# Changes to a minibinder against ribosomal RNA large subunit methyltransferase H

The target is ribosomal RNA large subunit methyltransferase H from Bacteroidota: MKITLLNMGKISDSYLKEGIEKYFGRLKHYTQIEIHDLELPAKWQKLPPLELKKKEADLQLKWIEKADCVVLLDESGRQFGSLEFSTFIQQKQLQSIRHLMFVSGGSWGFDTTIYEKAHLKISLSKMTFPHHLVRLIFLEQLYRAFTLLRNEPYHNA

The starting design is a minibinder of 94 residues: SSEAERIKQRTLRRVRALGPPELAASFEKVADELVQGYEESLERQLAAVEAAGGEDVEARKEAVRRELIRNLERLMRISAPIFLELVRDRLAAQ

Backbone model:
């Protein structure tokens, strides 16, 4: 099963980049994984929130069409504990899903068309937090899910 | 001070004690953003509960407060070890 994490924007903070690279490297030993950071042209970044989300959706839809199962990372989604998330990943493997895609939105969330195309929503948190942290938190949680599935020790600090 | 501020300060003390100043400063920015997100969500969700009205408004508000504090604690618990592990890896590479 291939897993893709699709994001809006790039990470500039060096410690966040380091953490993302660390967990991405660990995950490559468990699954085929890709990370794609979509960017809007600077001219569109000043658009009102509704128009900005529509432009983001135009980019996201091109990627979403490629996946067999599309999961939005959204605060309105179901919140999983670590064991529940590991079970979710296992169920997608058992269902023979070839391409599982997780999508994180920009600062204003998702356009209606993205909600309509998605198969599921999960929540990393019921509180708002910066979208640039979503990548790091998600990758850590995904790594934890794989260590649980393989009954392996999780590396803790 | 709020419970959110106490959670932030407890977590920052641990990171500052174990990490170099630049890592602690980077984590402090993350912690501040998490507290801000908590405060924004709390204000918005409490206002939504009040506007919806109905039975048990105060109990539903209290449930929102407890859930959001749990989420803040969880995000701090996930984030702090990530930064502490980066410190350990840098020390091992020296």
């Amino acid at each position: 099963m291939k897993i893709t994490l699709l994001n809006m924007g790039k990470i500039s903070d060096s410690y966040l980049k380091e953490g993302i690279e660390k967990y991405f490297g660990r995950l490559k030993h468990y699954t085929q994984i890709e990370i794609h950071d979509l960017e809007l042209p600077a001219k569109w970044q000043k658009l009102p929130p509704l128009e900005l989300k529509k432009k983001e959706a135009d980019l996201q839809l091109k990627w979403i069409e490629k996946a067999d199962c599309v999961v939005l990372l959204d605060e309105s989604g179901r919140q999983f504990g670590s064991l529940e998330f590991s079970t979710f990943i296992q169920q997608k493997q058992l269902q023979s899903i070839r391409h599982l895609m997780f999508v994180s939105g920009g600062s204003w969330g998702f356009d209606t068309t993205i909600y309509e195309k998605a198969h599921l929503k999960i929540s990393l948190s019921k509180m708002t937090f910066p979208h640039h942290l979503v990548r790091l938190i998600f990758l850590e949680q995904l790594y934890r899910a794989f260590t649980l599935l393989r009954n392996e020790p999780y590396h803790n600090a | 001070s709020s419970e959110a501020e106490r959670i932030k300060q407890r977590t920052l003390r641990r990171v500052r004690a174990l990490g170099p100043p630049e890592l602690a400063a980077s984590f402090e920015k993350v912690a501040d953003e998490l507290v801000q997100g908590y405060e924004e969500s709390l204000e918005r969700q409490l206002a939504a509960v009040e506007a919806a009205g109905g039975e048990d408004v105060e109990a539903r508000k209290e449930a929102v407060r407890r859930e959001l504090i749990r989420n803040l604690e969880r995000l701090m618990r996930i984030s702090a070890p990530i930064f502490l592990e980066l410190v350990r890896d840098r020390l091992a590479a020296q």

Every structure and outcome described here is computed, and none comes from a measurement.

The binder meets the target through its second and third helices. At one end of the site, binder L34, Y38, L68, L72 and L75 gather around M127 in a target loop, while binder S41, Q45, N71 and R74 form hydrogen bonds to that loop's backbone. In the middle, binder V30, I78 and I82 cover a helical surface bearing target L133, L136 and I137. At the other end, target Y15 and G19 lie beside the charged E18, K22 and R26, which pair with binder R90, D89 and E85, respectively. Each mutant is made from the best design so far, called the incumbent, and is compared with it.

Mutant 1. L86M is predicted to bind worse than the starting design. The leucine, in helix 3, rests against target Y15, E18 and G19, whereas methionine keeps Y15 and E18 but leaves G19. Glycine has no side chain and so leaves a shallow hollow on a helix, which branched leucine may cover more readily than flexible methionine. L86 stays.

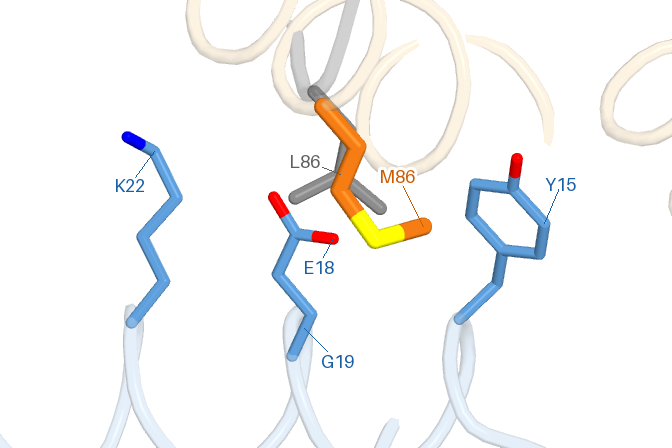
The L86M change is shown with target Y15, E18, G19 and K22 in blue, the old side chain in gray and the new one in orange. In every panel, a dashed line is a polar contact in that particular model; the discussion ignores those that don't recur across predictions.

Mutant 2. With R90Y, predicted affinity falls. The arginine, late in helix 3, lies against target Y15, hydrogen-bonds to it and forms a salt bridge with target E18. Tyrosine makes no lasting contact, and the hydrogen bond from binder N71 to target Q79 also disappears. A rigid, neutral ring apparently cannot replace the reach and positive charge of arginine, so the change is dropped.

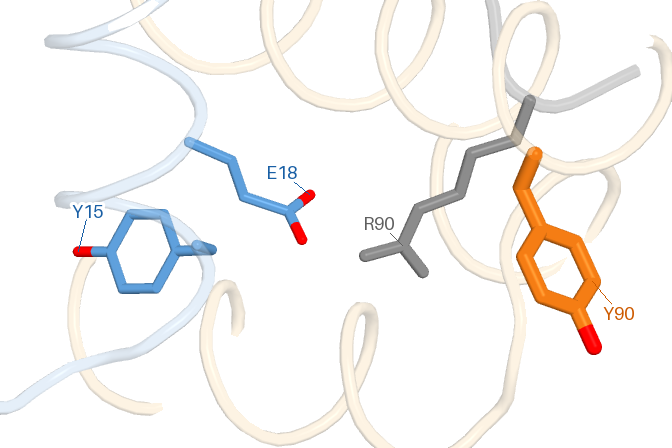
R90Y is shown beside target Y15 and E18.

Mutant 3. S79A is favored by the calculation and becomes the incumbent. Serine and alanine alike only graze target I137 from this helix 3 position. Elsewhere, binder V87 comes against target Y15 and binder R90 gains a hydrogen bond to target S14, while binder L23 leaves Y15. Alanine generally suits a helix better than serine and may steady this one, although the contacts at position 79 do not themselves explain the gain.

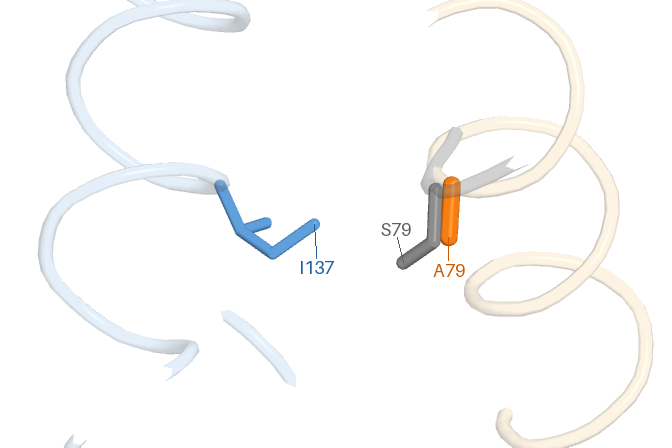
S79A is shown with target I137.

Mutant 4. The calculation disfavors E85G. In the incumbent, this helix 3 glutamate lies along target K22 and forms a salt bridge with target R26. Glycine merely brushes target K22 and A157, and the shifts at binder L23, V87 and R90 that accompany S79A are reversed. The likely costs are the lost charge pair and the tendency of glycine to loosen a helix. The incumbent stands.

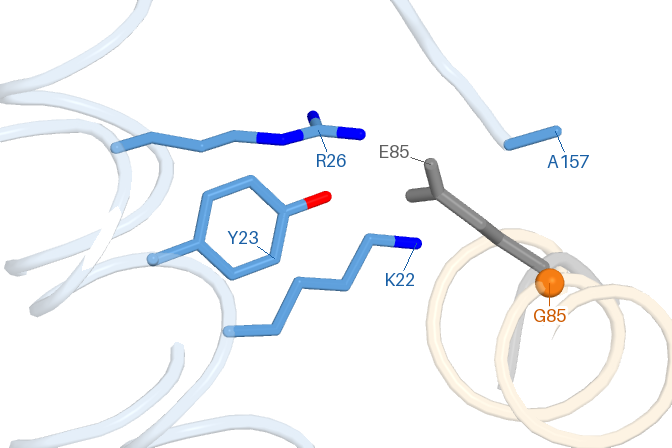
E85G appears with target K22, Y23, R26 and A157.

Mutant 5. P81T/E85D is predicted to bind better, and both helix 3 changes are carried forward. Proline has no persistent partner on the target, whereas threonine meets target Y154. Aspartate preserves the contact with target K22 and the salt bridge to R26, and adds packing against Y23 and hydrogen bonds to Y23 and H155. Binder V30 also reaches target Y15, binder R74 bonds to the backbone of target F80, and binder L75 regains target I137. Removing proline may regularize the helix, and the shorter acid may sit more snugly, but neither change is tested alone, so the credit cannot be divided.

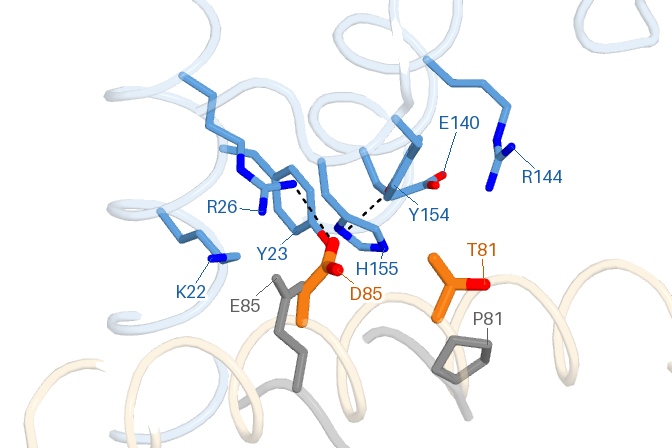
P81T/E85D is shown among target K22, Y23, R26, E140, R144, Y154 and H155.

Mutant 6. L84F leaves predicted affinity about the same. Neither side chain at this helix 3 position engages the target consistently. Binder S26 gains hydrogen bonds to target S14 and the Y15 backbone, and binder F27 meets target Y15, but binder R74 loses target F80 and binder L75 loses target I137. These indirect effects may cancel, and the change is not adopted.

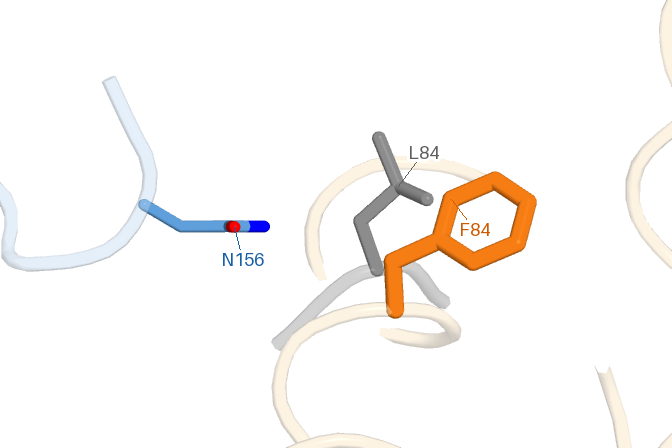
L84F is drawn with target N156.

Mutant 7. Predicted affinity falls with G37Y. The glycine, in helix 2, only skims target M127 and T128, while tyrosine lies against T128, F129 and P130. However, binder S41 loses a hydrogen bond to target T128, binder R44 its salt bridge to target E75, and binder N71 its contact with target M127. The large ring probably crowds a loop that is already closely held, making its own contacts at the expense of its neighbors. G37 is retained.

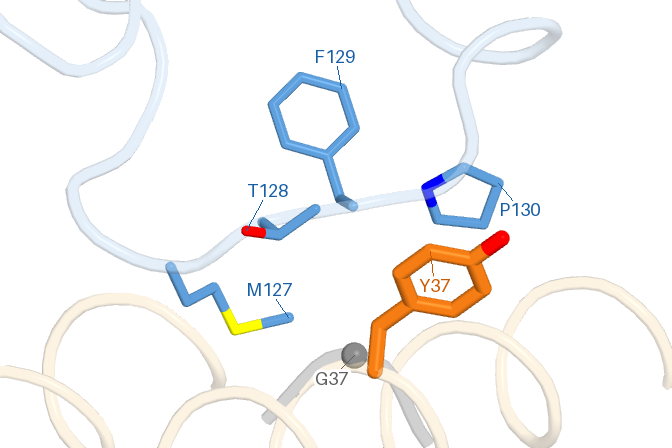
G37Y is shown beside target M127, T128, F129 and P130.

Mutant 8. S41T is neither favored nor disfavored. Like serine, threonine at this helix 2 position touches target M127 and hydrogen-bonds to target T128, including its backbone. Binder L34 gains contact with target F129, while binder Q45 loses its bond to the backbone of target K126. The shared hydroxyl seems to do the same work in either residue, and the incumbent keeps serine.

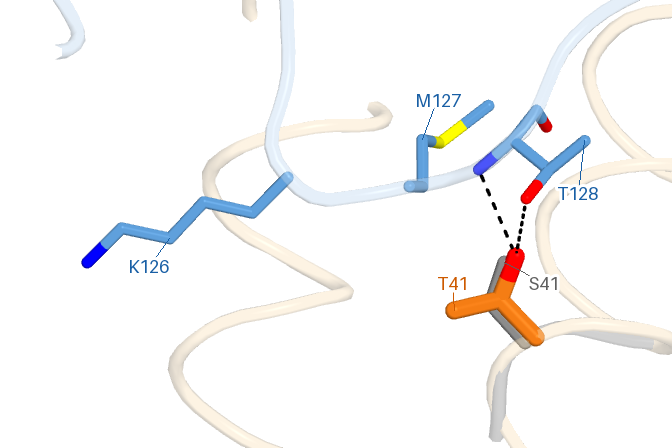
S41T appears with target K126, M127 and T128.

Mutant 9. With P20E, predicted affinity rises, and this mutant becomes the incumbent. Position 20 lies in a binder loop, where neither proline nor glutamate holds on to the target. The only difference at the interface is that binder R88 no longer rests on target H155, so the contacts do not explain the gain. An effect on loop conformation or overall charge is possible, but remains conjecture.

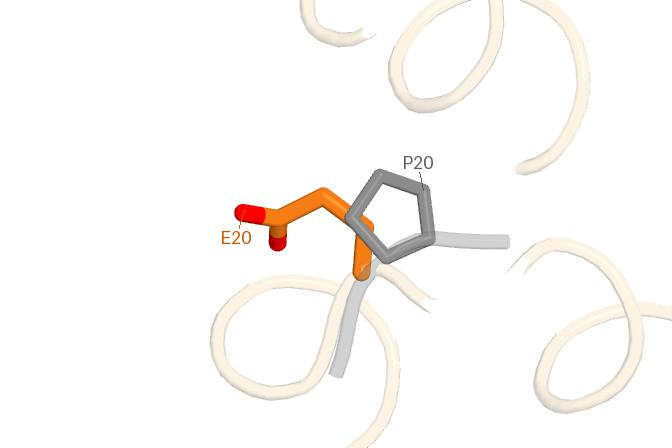
P20E is shown with no target residue near enough to be drawn.

Mutant 10. L23F is disfavored by the calculation. From helix 2, leucine makes glancing contact with target Y15 and E18. Phenylalanine grazes only E18, and binder L86 loses its hold on target Y15. The bulkier ring may disturb the packing around that tyrosine without supplying a replacement. L23 stays.

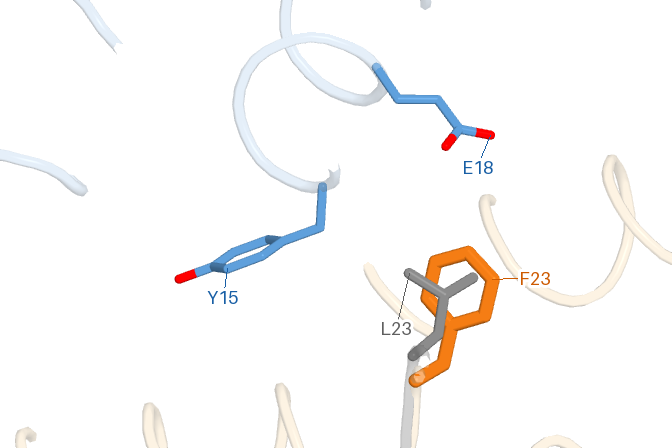
L23F is drawn near target Y15 and E18.

Mutant 11. L75I is predicted to bind about as well as the incumbent. Leucine reaches from helix 3 to target S125, M127, F129 and I137, whereas isoleucine retains only S125 and M127. Binder Y38 and N71 also lose contact with target M127. The thinner packing would suggest a penalty, so the contacts do not account for the tie. The change is not carried forward.

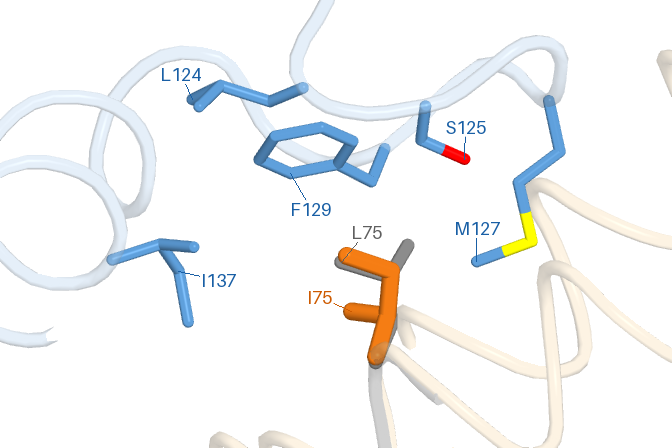
L75I is shown among target L124, S125, M127, F129 and I137.

Mutant 12. S26A makes no appreciable difference to predicted affinity. Both residues lean on target Y15 from helix 2, and no other contact shifts. This suggests that the serine hydroxyl contributes little here and that a methyl group serves equally well. The incumbent is unchanged.

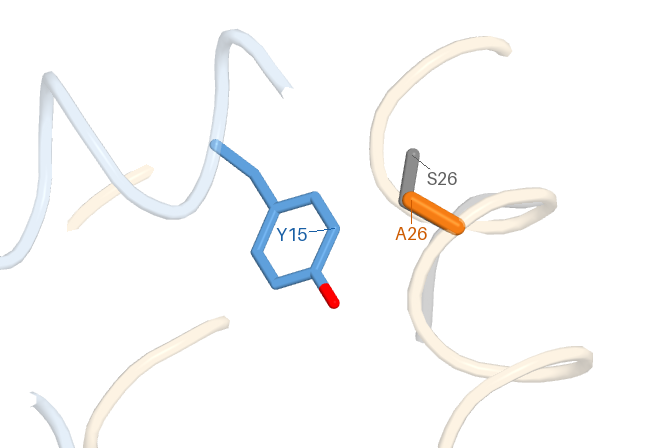
S26A appears beside target Y15.

Mutant 13. L86Q is predicted to bind worse. Glutamine still touches target Y15 and adds a hydrogen bond to its backbone, but gives up the leucine's contacts with target E18 and G19. An amide must shed water to enter an interface, and the new bond probably does not repay both that cost and the lost packing. Leucine remains in helix 3.

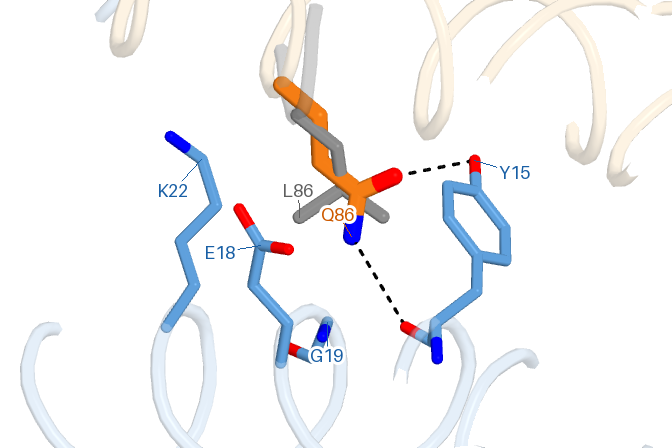
L86Q is shown with target Y15, E18, G19 and K22.

Mutant 14. Predicted affinity holds roughly level with Q45D. The helix 2 glutamine hydrogen-bonds to the backbone of target K126, and the shorter aspartate finds no regular partner. The bond therefore appears dispensable, in keeping with its loss at no evident cost in S41T. The incumbent keeps Q45.

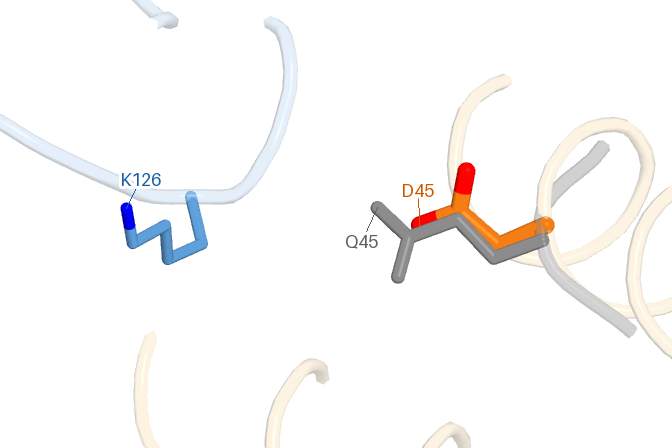
Q45D is drawn with target K126.

Mutant 15. The calculation has no clear preference between K8R/L86M and the incumbent. Position 8, in helix 1, makes no sustained target contact as either lysine or arginine. Methionine at binder position 86 now keeps target E18 and G19 but loses Y15, so it again covers only part of the leucine's patch. L86M alone is disfavored in the starting design, and the difference here could reflect K8R or the changes adopted in between. Neither change is kept.

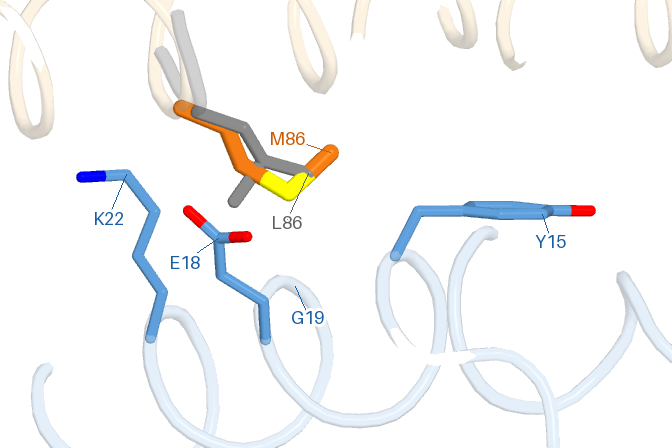
The L86M change of this mutant is shown with target Y15, E18, G19 and K22.

The best design overall is mutant 9, which carries P20E/S79A/P81T/E85D. It is predicted to bind far better than the starting design, and its interface is modeled with confidence.

Its sequence is: SSEAERIKQRTLRRVRALGEPELAASFEKVADELVQGYEESLERQLAAVEAAGGEDVEARKEAVRRELIRNLERLMRIAATIFLDLVRDRLAAQ

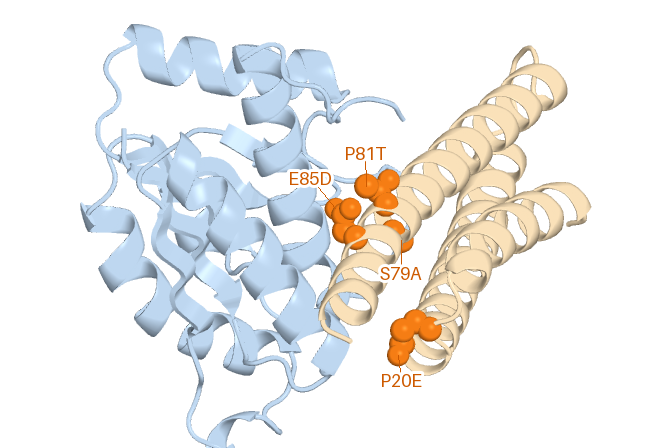
The whole final complex is shown with the target in pale blue, the binder in pale orange and the side chains that differ from the start as orange spheres.

Against this target, the predictions favor a hydrophobic face bordered by polar and charged partners. Binder L34, Y38, L68, L72 and L75 enclose target M127, and binder V30, I78 and I82 cover target L133, L136 and I137. Binder S41, N71 and R74 fasten the target loop with hydrogen bonds. Most of these roles rest on the modeled structure alone. Among the binder positions tested, 75 accepts leucine or isoleucine, 41 serine or threonine, and 26 serine or alanine, while the hydrogen bond from 45 seems optional.

At the other end of the site, the calculation prefers binder L86 over target Y15 and G19, binder R90 opposite target E18, and an acid at binder position 85 facing target R26. It also favors the binder combination T81 and D85, alanine at 79 and, for reasons the contacts leave open, glutamate at 20. The binder changes it disfavors are aromatic bulk at 23 or 37, glycine at 85, tyrosine at 90 and glutamine at 86, where methionine also offers no predicted gain.